# Shaping a nanobody against a bacterial YhcG N-terminal domain-containing protein

Target sequence: MDKRFIDIIQLIKYSRINAIKVVNTELINLYWNIGEHISKKIELAEWGDSVVSELAKYIQQNEPDIKGFSDKNLWRMKQFYEIYKGFPNLSTLLREIG

Starting nanobody, numbered sequentially rather than by an antibody scheme: EVQLVESGGGLVQPGGSLRLSCTASGMSGIIVAMGWYRQAPGNQRELAATITIGGITGYADSVKGRFTISRDKNTVYLQMNSLKPEDTAVYYCHLFTLTGGGELLYYWGQGTQVTVSS

Predicted structure:
């Protein structure tokens, strides 16, 4: 690395790493919240087995520019929540990943 | 393709120790969490220990104070001390990842047997 430019290169790397961390943290928190919602609706029998697929279709139709909300990924959000919901310190931690 | 390679299981006397390891490979994106489930014969699976990308740990009440989870990059370790017969189970490594495309992916290992018996 050219010693004349080390400080600028480190600023670029630091900023990029931090931006990626913020995006990942927000996405993980969103997926936790969606997973919680799906889990509770199914547990309370307010949603049937097909509702997650209908939700994925509704998102695609109404928000076509949003990605990551296939029915498979929505089911994985539910699974993610259900695996870790029993560890209260982890739910707080997921909001502070960074 | 994602692979989880587990090792360290075996037969040990009560009060003994074992160290499990699991190395994940073939992922895209980041590791969100790794950990260990266990399943004894006739019982439900339980999440024994987990560790997040930020290094925060979680333990089932049944193993607190005896088990320690740690992570070095893509390898997770479970140090199991003061083992009891009720710790006898198949221990499964688990992994959550988040891809660059926003996909949550969940993986299981094939399991490693831990037997605590005199």
């Amino acid at each position: 690395m050219d010693k004349r430019f080390i400080d600028i290169i480190q600023l670029i790397k630091y900023s990029r790493i931090n931006a990626i961390k913020v995006v990942n943290t927000e996405l993980i928190n969103l997926y936790w919240n969606i997973g919680e919602h799906i889990s509770k609706k199914i547990e309370l029998a307010e949603w049937g087995d097909s509702v997650v697929s209908e939700l994925a279709k509704y998102i695609q139709q109404n928000e076509p520019d949003i990605k990551g909300f296939s029915d498979k990924n929505l089911w994985r959000m539910k699974q993610f929540y259900e695996i870790y919901k029993g560890f209260p310190n982890l739910s707080t931690l997921l909001r502070e990943i960074g | 393709e994602v692979q989880l390679v587990e090792s360290g299981g075996g037969l040990v006397q009560p009060g003994g120790s074992l160290r499990l390891s699991c190395t994940a490979s073939g992922m895209s994106g980041i590791i969100v969490a790794m950990g260990w489930y266990r399943q004894a014969p006739g019982n439900q699976r339980e999440l024994a220990a987990t560790i997040t990308i930020g290094g925060i740990t979680g333990y089932a009440d049944s193993v607190k104070g005896r088990f320690t989870i740690s992570r070095d990059k893509n390898t997770v370790y479970l140090q199991m001390n003061s083992l009891k017969p009720e710790d006898t189970a198949v221990y499964y490594c688990h992994l959550f990842t988040l891809t660059g495309g926003g996909e949550l992916l969940y993986y299981w290992g094939q399991g490693t047997q831990v037997t605590v018996s005199s």

All structures and binding changes here are computed predictions, not measurements.

## 1. H94Y and E103G

In the nanobody's CDR3, His94 rests against the target's Tyr84, and Glu103 forms a salt bridge with the target's Arg76. What happens with a larger ring at 94 and no side chain at 103?

The modelled interface deteriorates, so the starting sequence remains the working design. Tyr94 only grazes the target's Ile83, and the salt bridge disappears. New hydrogen bonds elsewhere apparently cannot compensate, though either mutation could be responsible.

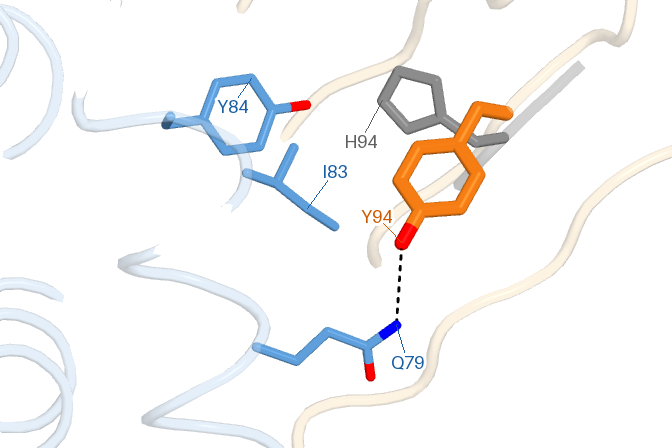
H94Y near Gln79, Ile83 and Tyr84, with the old side chain gray, the new one orange and target residues blue. The close-ups each come from a single predicted structure, whose polar contacts are dashed; the description keeps to bonds found in a majority of the models.

## 2. F96V

Phe96, also in CDR3, lies against Gln79, Phe80, Ile83 and Tyr84 of a target helix. How does the much smaller valine fare?

It is predicted to bind better and joins the working design. Val96 keeps only Tyr84, but the nanobody's Tyr106 now packs on the target's Arg76 and hydrogen-bonds to the backbone of Arg76 and Phe80. Removing bulk probably lets this neighbor settle against the helix.

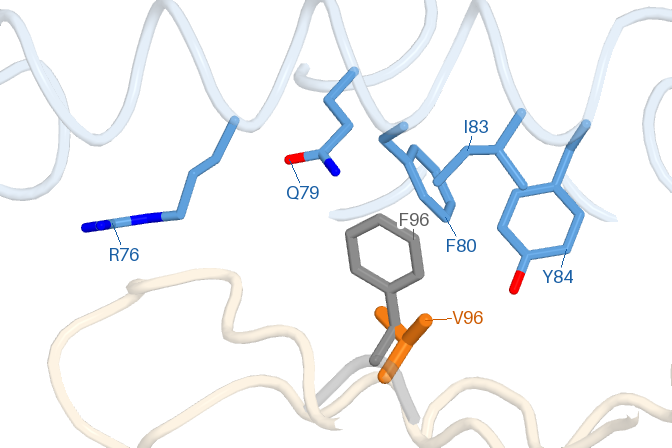
F96V beside the target's Gln79, Phe80, Ile83 and Tyr84.

## 3. T52I, I56V and Y106F

In CDR2, Thr52 skims the target's Leu90, while Ile56 contacts Asn89, Leu90 and Leu93. Tyr106 has its backbone hydrogen bonds and lies along the target's Arg76, Gln79, Phe80 and Ile83. Is it worth giving up two hydroxyls and shortening residue 56?

The modelled interface improves, and all three mutations are kept. Ile52 reaches the target's Leu90, Leu93 and Leu94, Val56 holds Leu90 and Leu93, and Phe106 retains the packing without the hydrogen bonds. Covering the leucine patch with a hydrophobic side chain is a plausible cause, although no mutation is isolated.

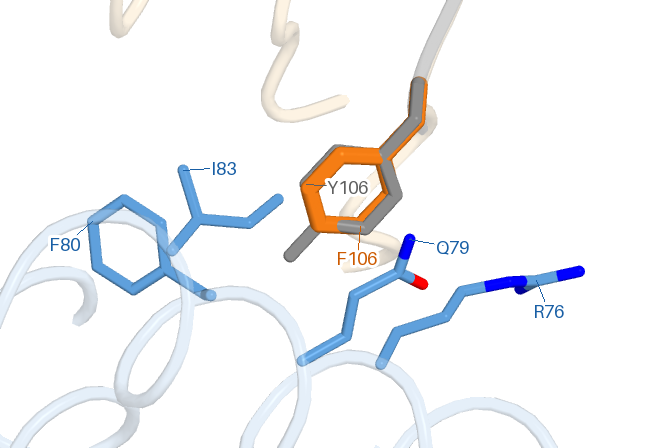
Y106F with the target's Arg76, Gln79, Phe80 and Ile83.

## 4. L105E

Leu105 in CDR3 makes only glancing contact with the target's Arg76. Does an opposite charge beside that arginine matter?

The score is essentially unchanged, and the working design keeps leucine. Glu105 does form a salt bridge with Arg76, but the cost of stripping water from both charges may cancel the attraction.

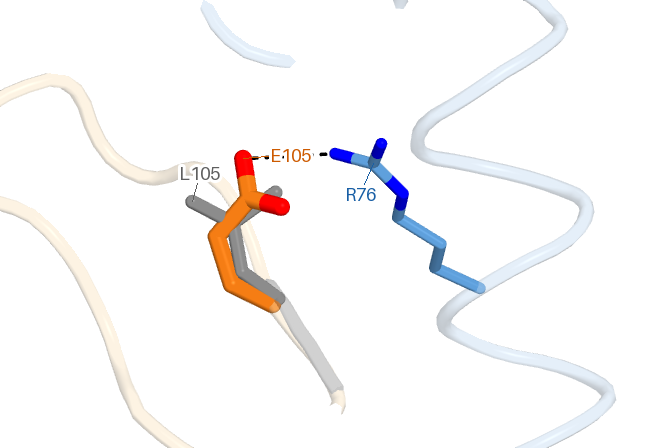
L105E next to the target's Arg76.

## 5. V32P, G58R and E103K

Val32 in CDR1 packs against the target's Ile28 and Phe80, Gly58 in CDR2 sits lightly by Phe87 and Leu90, and Glu103 pairs with Arg76. What do a proline and two positive charges do?

The mutant is far inferior by the score and is dropped. With no reliable pose, the causes are conjecture: proline may distort CDR1, arginine may crowd CDR2, and lysine may repel the target's Arg76.

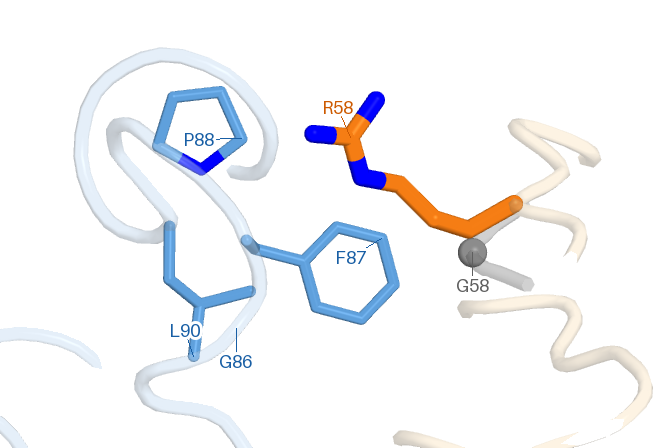
G58R near the target's Gly86, Phe87, Pro88 and Leu90.

## 6. A33G and L105E

Ala33 in CDR1 presses on the target's Tyr84, and Leu105 still brushes Arg76. Does removing a methyl group alongside the glutamate substitution change the picture?

The pair is computed to be favorable and enters the working design. Gly33 and Glu105 make little target contact, but the nanobody's His94 now packs on the target's Ile83, and Leu104 gains a backbone hydrogen bond to Arg76. Since L105E alone was neutral, A33G is the likelier contributor, perhaps by letting CDR3 sit closer.

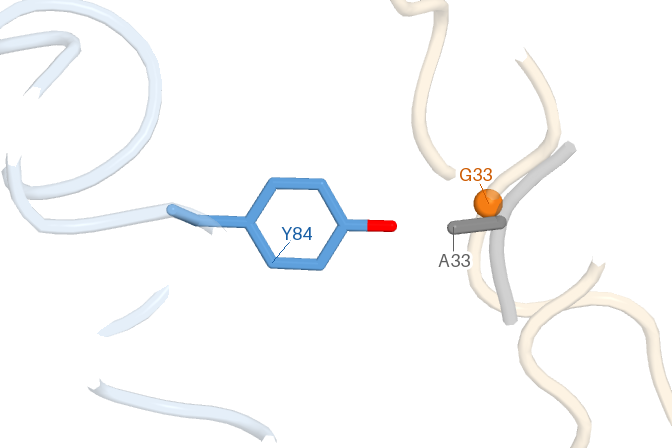
A33G beside the target's Tyr84.

## 7. L104W and F106N

Leu104 in CDR3 nestles among the target's Tyr31, Arg76, Met77 and Phe80, with backbone hydrogen bonds to Asn73 and Arg76. Phe106 covers the adjoining helix face. What if the first grows and the second turns polar?

Predicted binding is much worse, and both mutations are discarded. No dependable pose emerges. Tryptophan may overfill the leucine's site, while asparagine would offer the helix little nonpolar surface.

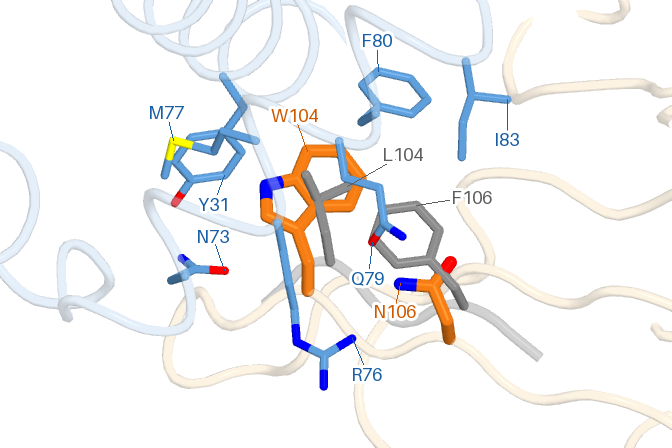
L104W and F106N with target residues including Tyr31, Arg76, Met77, Phe80 and Ile83.

## 8. T57N, Y59N and F106A

Thr57 in CDR2 hydrogen-bonds through its backbone to the target's Asn89, Tyr59 grazes Phe87, and Phe106 spans Arg76, Gln79, Phe80 and Ile83. How do two asparagines and an alanine compare?

The modelled interface deteriorates sharply, so the working design stands. Asn57 loses the hydrogen bond, Asn59 stays marginal, and Ala106 scarcely reaches the target's Arg76. Losing the ring probably matters, though CDR2 loosens too.

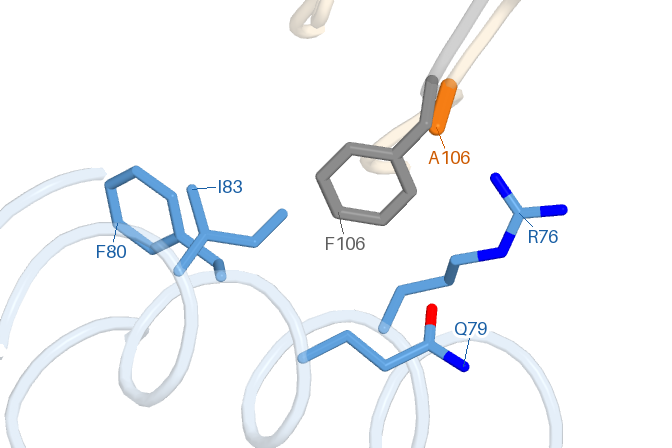
F106A with the target's Arg76, Gln79, Phe80 and Ile83.

## 9. I30G, G100Y and E103D

Ile30 in CDR1 touches the target's Asn24. In CDR3, Gly100 has no steady partner, and Glu103 now leans on the target's Asn73. What comes of trimming two side chains and adding a ring?

This combination is expected to help and becomes the working design. Gly30 and Asp103 touch the target only faintly, and Tyr100 finds no lasting contact. In CDR2, Ile53 gains the target's Ile97 and Val56 gains Asn89, which hints at better seating, but the mutated residues' own contacts do not explain the result.

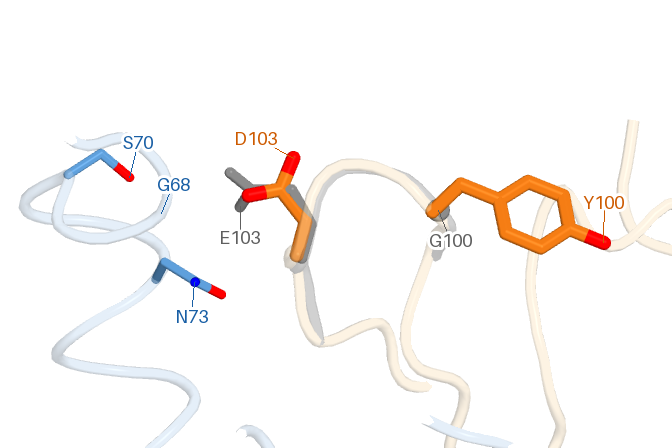
E103D and G100Y with the target's Gly68, Ser70 and Asn73.

## 10. L98R

Leu98 in CDR3 lies against the target's Leu27 and Tyr31. Does a long, charged side chain suit this spot?

It is computed to be strongly unfavorable and is not kept. Arg98 retains both partners, adds the target's Ile28 and hydrogen-bonds to Tyr31, yet CDR2 loses contacts with Asn89, Leu93 and Ile97. The extra bulk may shift the nanobody, and a charge is probably costly on this nonpolar patch.

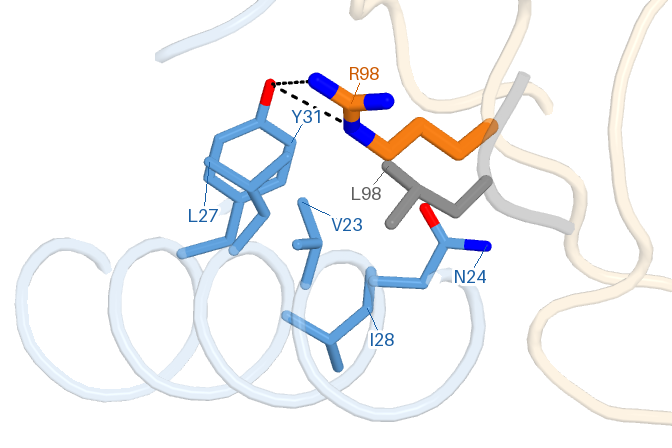
L98R near the target's Leu27, Ile28 and Tyr31.

## 11. G58F

Gly58 in CDR2 barely meets the target's Phe87 and Leu90. What does an aromatic ring do here?

The mutant is predicted to bind far worse, so glycine stays. Phe58 does pack on the target's Phe87, but framework residue Leu47 loses that partner, and Ile52 loses Leu90 and Leu93. Despite some gains elsewhere, the ring seems to disrupt more useful packing than it supplies.

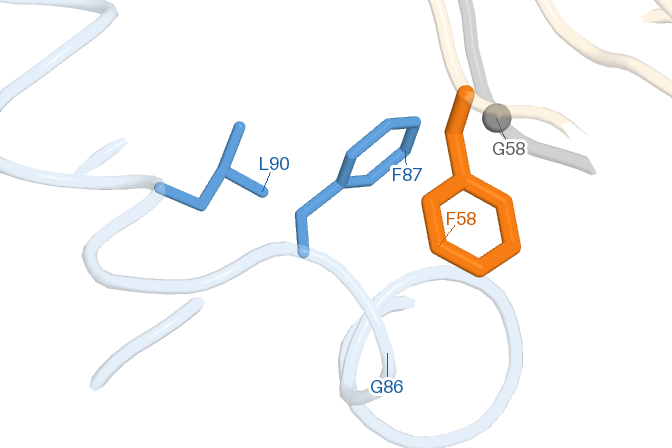
G58F beside the target's Gly86, Phe87 and Leu90.

## 12. G33K, T57F and G102A

Gly33 lies close to the target's Tyr84. Thr57 makes its backbone hydrogen bond to Asn89, and Gly102 in CDR3 makes others to the target's Tyr31 and Asn73. What follows when all three grow?

The changes are expected to hurt greatly, and none is retained. The model finds no trustworthy pose. Lysine is a suspect, since even alanine at 33 seemed less suitable than glycine, but the other mutations could also contribute.

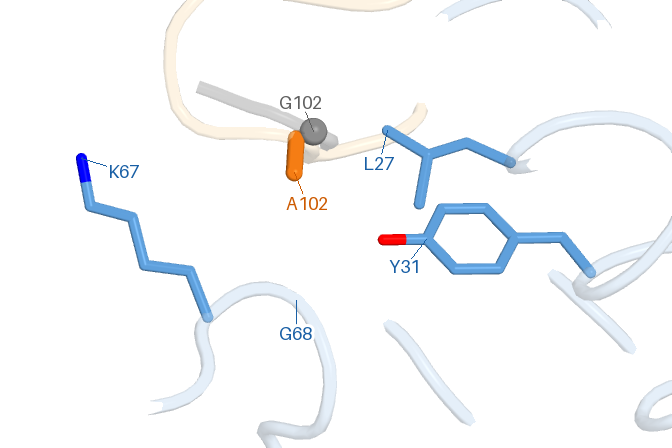
G102A near the target's Leu27, Tyr31, Lys67 and Gly68.

## 13. I53R, T57M and L104H

Ile53 in CDR2 contacts the target's Ile28 and Ile97, Thr57 bonds to Asn89, and Leu104 fills the site by Tyr31, Met77 and Phe80. How do arginine, methionine and histidine perform?

They are far inferior by the score, leaving the working design unchanged. The pose is too uncertain to read contacts from. Placing charged or polar groups at two hydrophobic sites is a likely problem.

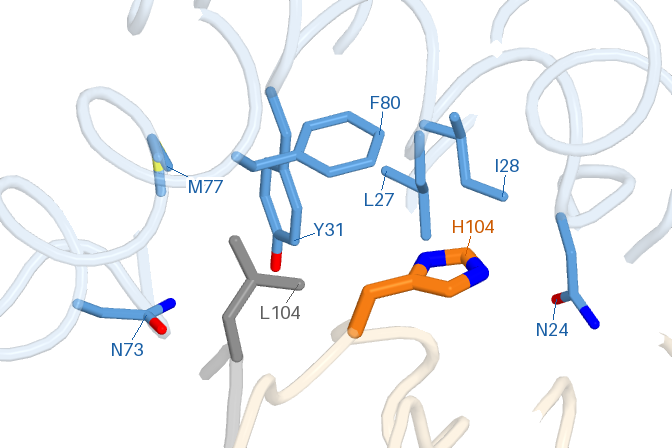
L104H with target residues including Tyr31, Asn73, Met77 and Phe80.

## 14. L98F

Leu98 still rests on the target's Leu27 and Tyr31. What about a larger replacement that carries no charge?

The modelled interface deteriorates, though less than with arginine, and leucine stays. Phe98 keeps both partners and adds the target's Ile28, so lost contacts do not explain the outcome. Both substitutions suggest that leucine's size suits this site.

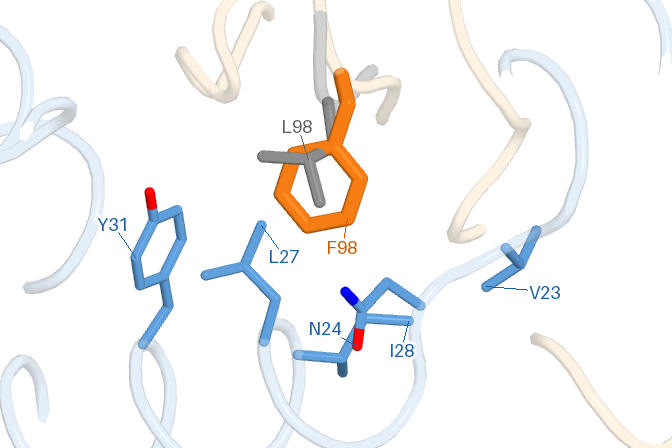
L98F near the target's Leu27, Ile28 and Tyr31.

## 15. G30I, V56T and F106Y

Gly30 skims the target's Val23, Val56 packs on Asn89, Leu90 and Leu93, and Phe106 lines the helix from Arg76 to Ile83. What happens when two starting residues return and position 56 gains a hydroxyl?

Binding is predicted to be worse, and the mutant is set aside. Ile30 regains the target's Asn24 and Tyr106 recovers its hydrogen bonds, but Thr56 loses Asn89 and Ile53 loses Ile97. Weaker, more polar CDR2 packing may outweigh the gains, though the mutations cannot be separated.

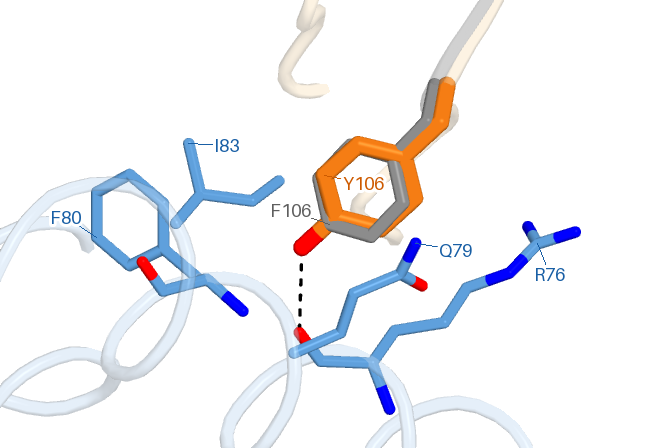
F106Y with the target's Arg76, Gln79, Phe80 and Ile83.

## 16. G33L and L104R

Gly33 sits by the target's Tyr84, and Leu104 is enclosed by Tyr31, Arg76, Met77 and Phe80. How does the interface respond to leucine at the first site and arginine at the second?

The pair is computed to be highly unfavorable and is not adopted. No credible pose is found. Leu33 may crowd the target's Tyr84, while Arg104 would bring a positive charge into a largely hydrophobic site next to Arg76.

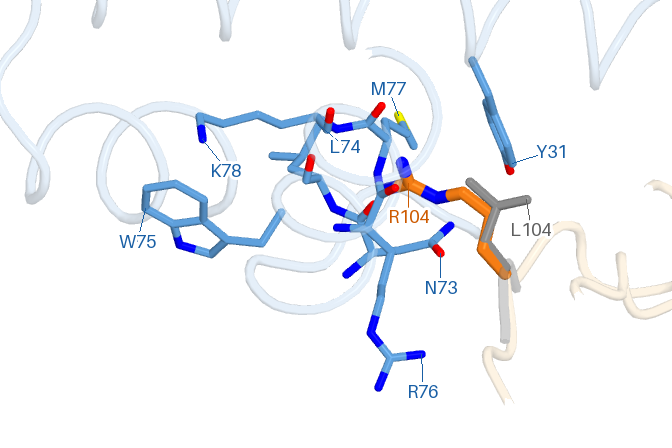
L104R, laid onto the earlier design's pose, with the target's Tyr31, Asn73, Arg76 and Met77.

## 17. I52F and G58R

Ile52 packs against the target's Tyr84, Leu90, Leu93 and Leu94, while Gly58 hardly touches Phe87 and Leu90. What does a bulkier CDR2 bring?

The modelled interface deteriorates severely, and the working design holds. Phe52 gains the target's Phe80 and Phe87 but loses Leu93, and Arg58 lies on Gly86 and Phe87. As with G58F, the nanobody's Leu47 loses Phe87, suggesting that large side chains at 58 displace it.

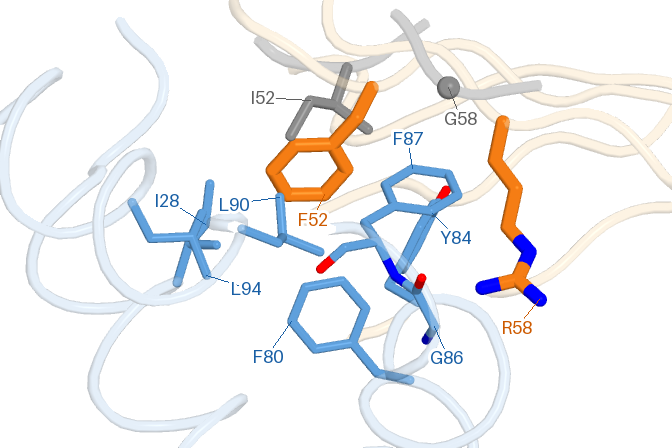
I52F and G58R with target residues including Phe80, Tyr84, Phe87, Leu90 and Leu94.

## 18. I52F and G102F

Ile52 again starts on the target's Tyr84 and leucine patch, and Gly102 has backbone hydrogen bonds to Tyr31 and Asn73. How does phenylalanine fare at both positions?

It is expected to hurt badly, and neither mutation is kept. Phe102 preserves the hydrogen bonds and adds the target's Leu27 and Lys67. Phe52 again reaches Phe80 and loses Leu93, while neighboring Ile53 loses Ile28 and Ile97. The ring at 52 may push CDR2 out of place, although it is never tested alone.

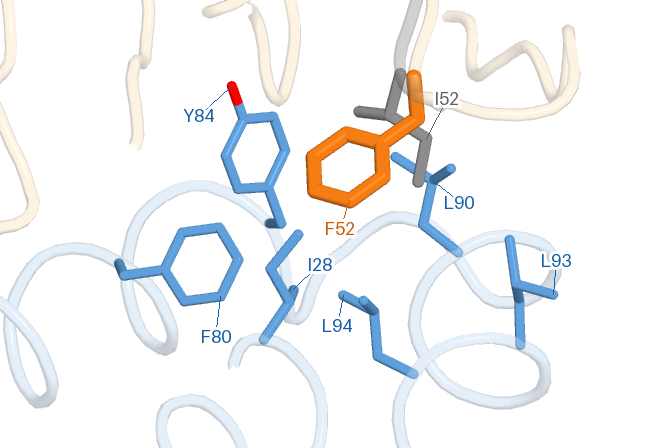
I52F with the target's Phe80, Tyr84, Leu90, Leu93 and Leu94.

## What the predictions favor

The best design is the one from mutant 9, carrying I30G, A33G, T52I, I56V, F96V, G100Y, E103D, L105E and Y106F. Its interface is confidently modelled, and it is predicted to bind far better than the start.

Final sequence: EVQLVESGGGLVQPGGSLRLSCTASGMSGGIVGMGWYRQAPGNQRELAATIIIGGVTGYADSVKGRFTISRDKNTVYLQMNSLKPEDTAVYYCHLVTLTYGGDLEFYWGQGTQVTVSS

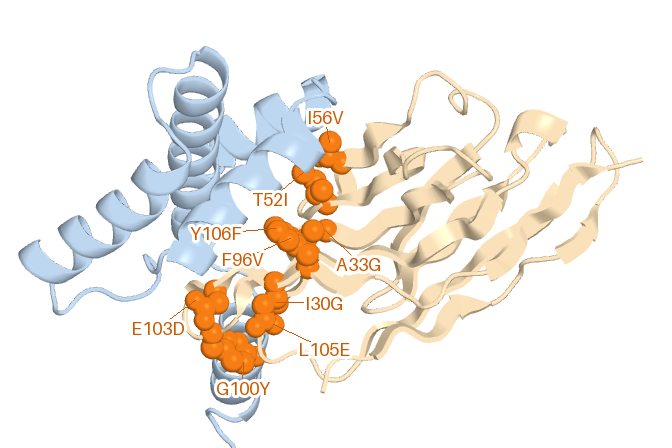
The final complex, with the target pale blue, the nanobody pale orange and side chains that differ from the start as orange spheres.

The predictions favor closely fitted hydrophobic side chains on this largely helical target. In CDR3, that means Leu104 among the target's Tyr31, Arg76, Met77 and Phe80, a ring at 106 along Arg76 to Ile83, Leu98 on Leu27 and Tyr31, and a compact Val96 on Tyr84. In CDR2, the branched Ile52, Ile53 and Val56 cover the target's Ile28, Leu90, Leu93, Leu94 and Ile97.

The nanobody's Val32, Leu47, Thr50 and His94 complete the packing. Backbone hydrogen bonds from Thr57, Gly102 and Leu104 supply the main polar links, whereas an added salt bridge to the target's Arg76 brings no predicted gain by itself.

Glycine is favored at nanobody positions 33 and 58. Single mutations argue against bulk at 58, 96 and 98, and combined ones warn against a ring at 52, a small residue at 106, and large or polar replacements for Leu104. A new contact is a poor guide on its own here, because it often comes at the expense of packing elsewhere.